A phenylalanine sits on a helix of our target, its flat, greasy ring surrounded by acidic neighbours and a tyrosine. The target is a prolyl 4-hydroxylase alpha subunit Fe(2+) 2OG dioxygenase domain-containing protein, and facing it is a minibinder of 90 residues. Every structure and every change in binding here is computed, not measured.

Here is the target: MILLDDFLPTHLTNHVKHFENISWWDGATKSEPAHDVIEFCVDYFQPEGMCGFEYWYNICYHGHVNSWHFDKDEEKGLNGKFVPADWSCVLYPTEHSLWGGFLEIQTADETRTEVERIAPRFNRCVVLDPGVWHRVSGIWSGERHAFLINGWRNPPTTAQLHEENK

And here is the starting binder: MTLKEKLEKLQLKAENLFELVGYAKKGKREEPQKMNKKKVDNVASSLSAVAAVMKVLIAEAKAEGDPNIAKYEKTLKKSIDSVKEMYALI

That phenylalanine is the target's Phe40, and it shares a helical surface with Asp36, Glu39, Asp43 and Tyr44. His11 is also helical, while Pro9, Lys30, Ser31 and Gln46 lie in loops. The binder's first helix meets Glu39, Asp43 and Gln46, and its second runs from Lys30 across to Phe40 and Tyr44. Each candidate is made from, and compared with, the best design so far, which we call the parent.

We begin with K6H. With this edit, the binder is predicted to bind more strongly. In the first helix, Lys6 rests against the target's Gln46 and hydrogen-bonds to it through its own backbone. His6 still touches Gln46, but also packs against Tyr44 and hydrogen-bonds to the target backbone at Asp43 and Tyr44. The compact polar ring seems to fit well enough to outweigh a lost contact between the binder's Lys9 and Gln46. This candidate becomes the parent.

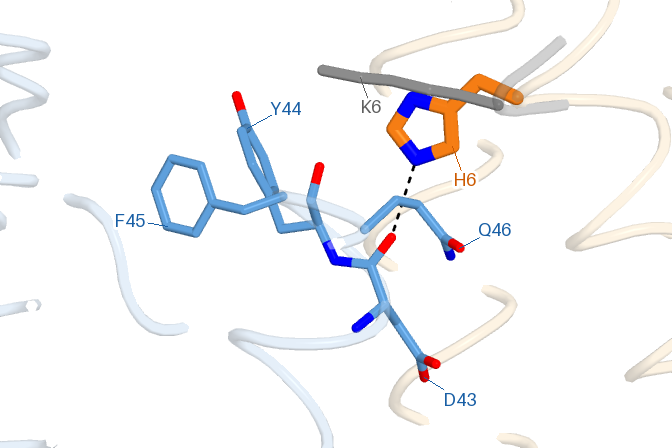
K6H, with the old side chain in gray, the new one in orange, and the target's Asp43, Tyr44, Phe45 and Gln46 in blue. Dashes in these pictures mark polar contacts in a single prediction; the description keeps to bonds found in a majority of the models.

With S48A/A52E, predicted engagement of the target wanes sharply. In the parent's second helix, Ser48 hydrogen-bonds to the target's His11, and Ala52 just grazes Pro9 and Phe40. The candidate cannot be placed reliably, so we have no new contacts to read. A carboxylate beside those nonpolar rings is a plausible cause, but the pair cannot separate its edits.

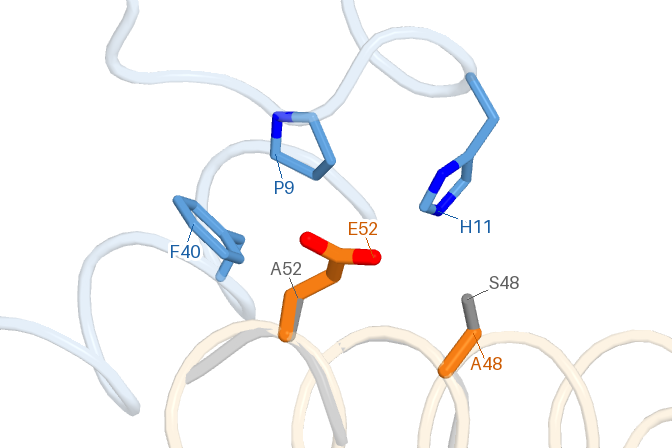
S48A/A52E laid onto the parent's pose, near the target's Pro9, His11 and Phe40.

Now take A52E alone: against the parent, it computes as far worse. Again no dependable arrangement emerges, so the glutamate is enough to do the damage, even with Ser48 present. Probably the space beside the target's Pro9 and Phe40 accepts a methyl group but not a longer, charged side chain.

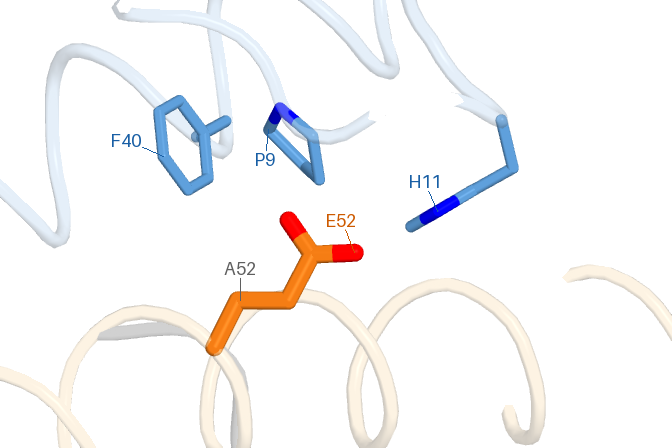
A52E on the parent's pose, with the target's Pro9, His11 and Phe40.

The binder is changed by V53R, and what follows is a large impairment in predicted binding. Val53, in the second helix, nestles against the target's Phe40, Asp43 and Tyr44. Arginine could in principle pair with Asp43, but no convincing complex appears. Its length and charge likely suit the aromatic neighbours poorly.

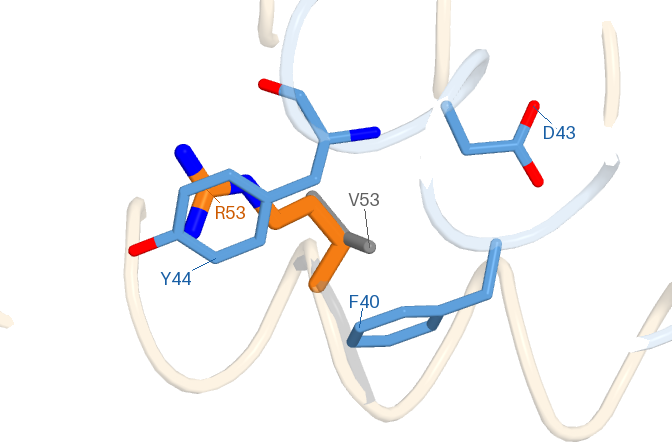
V53R on the parent's pose, among the target's Phe40, Asp43 and Tyr44.

If we make the edit A49K, the binder is expected to bind far less strongly. Ala49, one helical turn before Val53, lies against the target's Phe40. The lysine candidate has no trustworthy placement, and I would infer that the helix passes too close to the ring to leave room for a long, charged side chain.

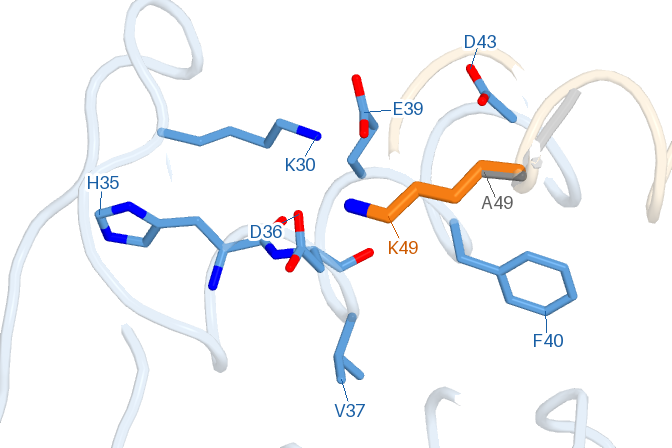
A49K on the parent's pose, with target residues including Asp36, Glu39, Phe40 and Asp43.

For K13R/S46H, modelled engagement falls steeply. The binder's Lys13, in the first helix, forms salt bridges with the target's Glu39 and Asp43, while Ser46, in the second, hydrogen-bonds to Lys30 and Glu39. Where the replacements would sit is uncertain. Arginine keeps the charge but changes its shape, and histidine is much bulkier than serine, so either could upset this polar network.

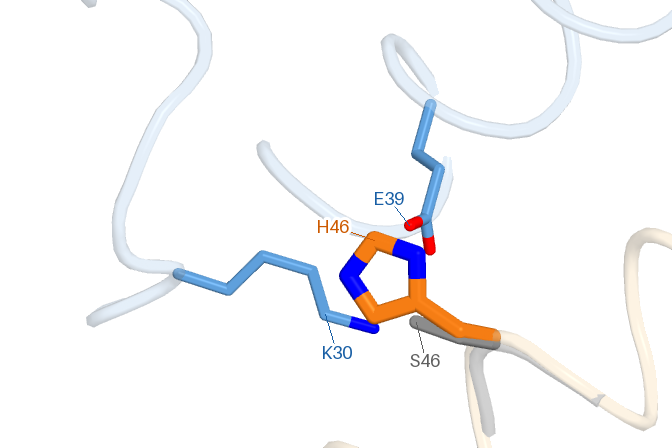
The S46H edit of this pair on the parent's pose, beside the target's Lys30 and Glu39.

Next is A52L/V53M, and the prediction relative to the parent is far worse. Both edits stay hydrophobic, yet the light touch of Ala52 and the packing of Val53 around the target's Phe40 give way to no clear binding mode. This suggests that size matters as well as greasiness, although we cannot say at which position.

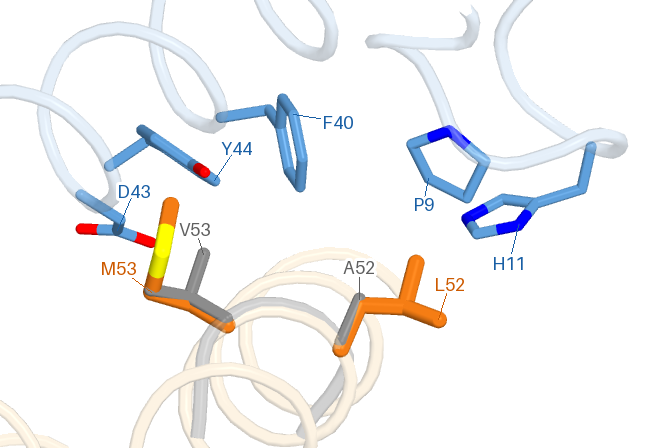
A52L/V53M on the parent's pose, with the target's Pro9, His11, Phe40, Asp43 and Tyr44.

We introduce S48Y/V53W, and a severe loss of predicted binding follows. Large aromatics replace the serine that bonds to the target's His11 and the valine that meets Phe40 and Tyr44. You might imagine rings stacking on rings, but no reliable complex forms. One or both may hold the helix away from the surface.

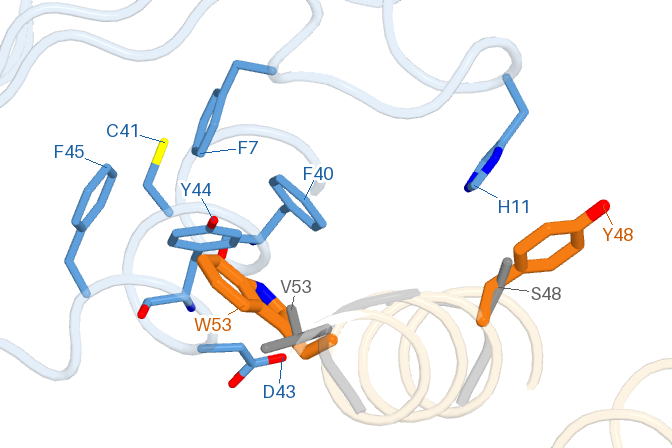
S48Y/V53W on the parent's pose, with target residues including His11, Phe40 and Tyr44.

Give the parent N42I, and it is predicted to hold the target much more weakly. The binder's Asn42, in the second helix, lies along the target's Lys30, with hydrogen bonds involving the backbone of each. Isoleucine has no side-chain amide to offer that loop, which may be why this candidate finds no settled position.

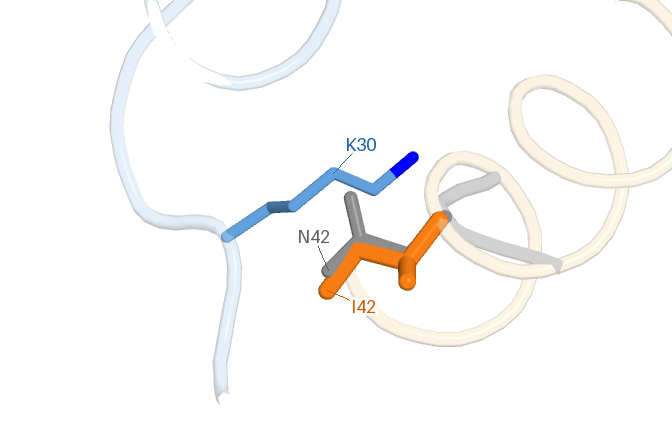
N42I on the parent's pose, next to the target's Lys30.

With N42Q, computed engagement drops heavily. Glutamine keeps the amide and moves it outward by one carbon, yet the parent's contacts with the target's Lys30 are not recovered with any confidence. So polarity alone appears insufficient, and the exact reach of asparagine probably matters.

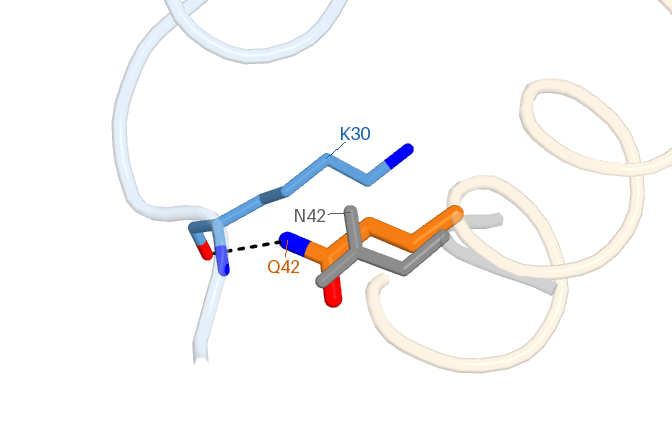
N42Q beside the target's Lys30.

Set K13P/N42I against the parent, and it comes out far worse in the prediction, with no credible docking. Proline removes the charge that pairs with the target's Glu39 and Asp43, and may distort the first helix. But N42I is already very costly by itself, so we learn little about the proline.

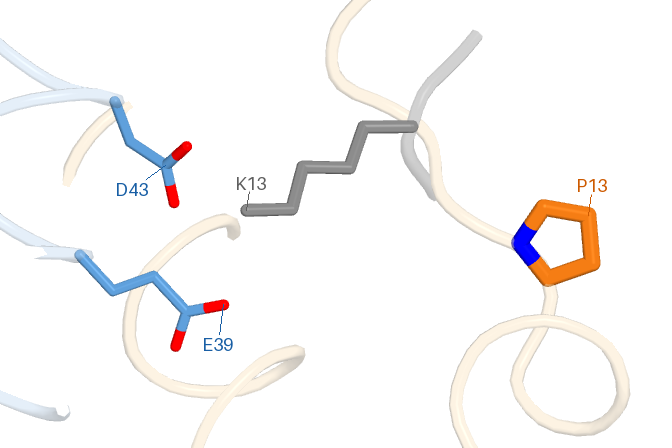
The K13P edit of this pair on the parent's pose, facing the target's Glu39 and Asp43.

The binder takes on N42S/V53T, and the result is a major impairment of modelled binding. Its placement is unresolved, so we reason from the parent. Serine may fall short of the target's Lys30, and threonine, though shaped like valine, brings a hydroxyl to the contact with Phe40 and Tyr44. Either could be responsible, and the parent still carries only K6H.

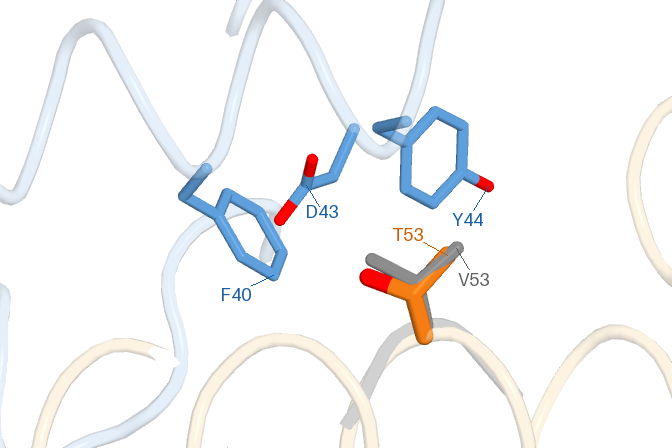
The V53T edit of this pair on the parent's pose, with the target's Phe40, Asp43 and Tyr44.

If the edits are S48A/A49G, the binder is predicted to bind far more strongly. Ala48 packs against the target's His11, where serine made a hydrogen bond. Gly49 only brushes His11 and Phe40, where alanine pressed on Phe40, and the binder's Ser45 loses its hydrogen bond to Lys30. These contacts do not explain so large a gain. Perhaps a trimmer helix face seats more comfortably, but neither edit can be credited alone. Both go forward in the new parent.

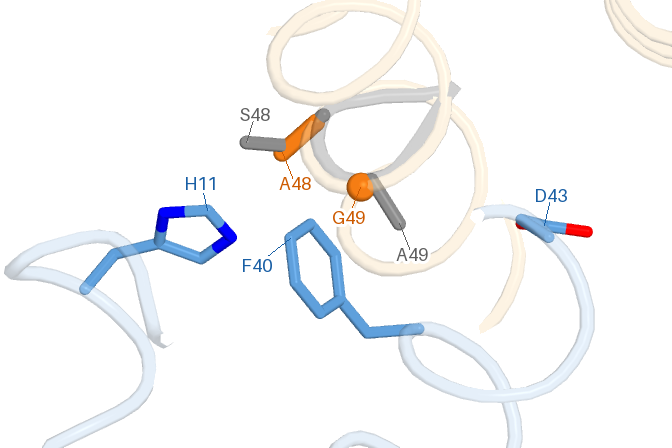
S48A/A49G with the target's His11, Phe40 and Asp43.

With K13N, expected engagement fades drastically, and no well-defined complex remains. Asparagine is shorter than lysine and neutral, so it cannot reproduce the salt bridges to the target's Glu39 and Asp43. Because this edit comes alone, it supports the idea that a long, positive side chain matters here.

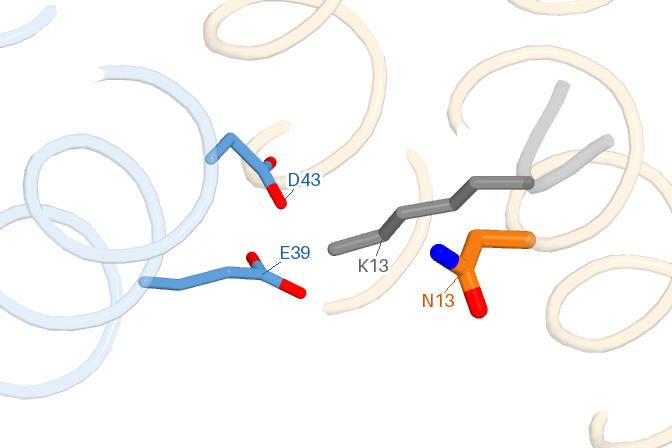
K13N on the parent's pose, opposite the target's Glu39 and Asp43.

Compare K38L/S46D with the parent, and the computed verdict is far worse. The binder's Lys38, in the second helix, only skims the target's Lys30 and Ser31, whereas Ser46 links Lys30 and Glu39. Aspartate might attract the lysine but repel the glutamate. That is a reasonable suspicion, though with paired edits and no secure structure we cannot clear the leucine.

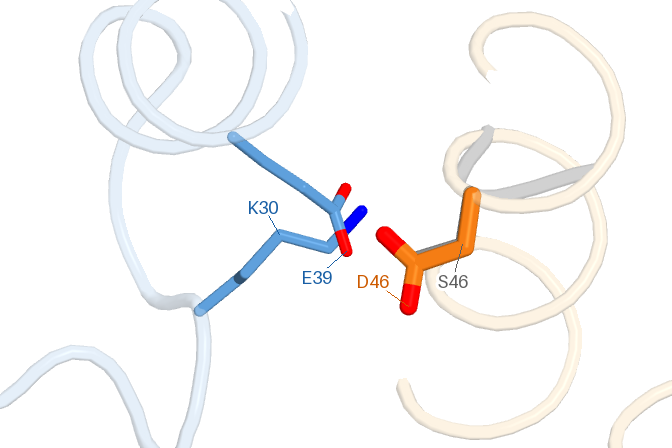
The S46D edit of this pair on the parent's pose, near the target's Lys30 and Glu39.

The best design overall is therefore K6H/S48A/A49G. It is predicted to bind far better than the start, and its interface is modelled with confidence.

Here is its sequence: MTLKEHLEKLQLKAENLFELVGYAKKGKREEPQKMNKKKVDNVASSLAGVAAVMKVLIAEAKAEGDPNIAKYEKTLKKSIDSVKEMYALI

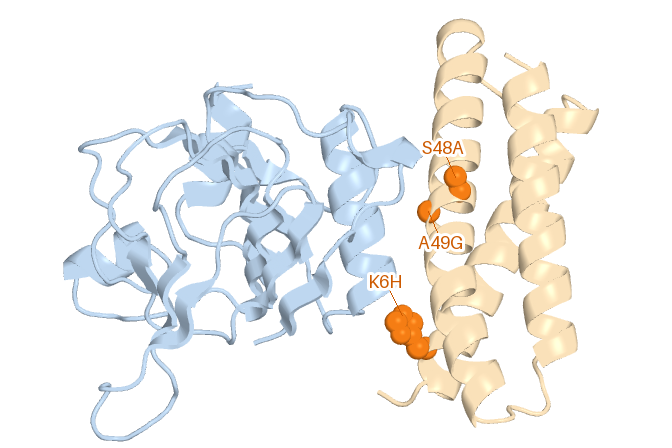
The whole final complex, with the target in pale blue, the binder in pale orange and the K6H/S48A/A49G positions as orange spheres.

So what does this target want from a binder? At the centre, the predictions favor a low, nonpolar helix face. That means Ala48 and Gly49 together by the target's His11 and Phe40, Ala52 against Pro9, and Val53 against Phe40, Asp43 and Tyr44.

Around that centre, they favor polar side chains of particular lengths. The binder's His6 bonds to the target backbone at Asp43 and lies against Tyr44 and Gln46. Its Lys13 pairs with Glu39 and Asp43, its Asn42 holds the Lys30 loop, and its small Ser45 and Ser46 reach Asp36, Lys30 and Glu39 between them.

The predictions argue against long, charged side chains at binder positions 49, 52 and 53 and, on the evidence of paired edits, against added bulk on that face or replacing Ser46. They also favor leaving Lys13 and Asn42 in place, since at position 42 even one extra carbon carries a large predicted cost.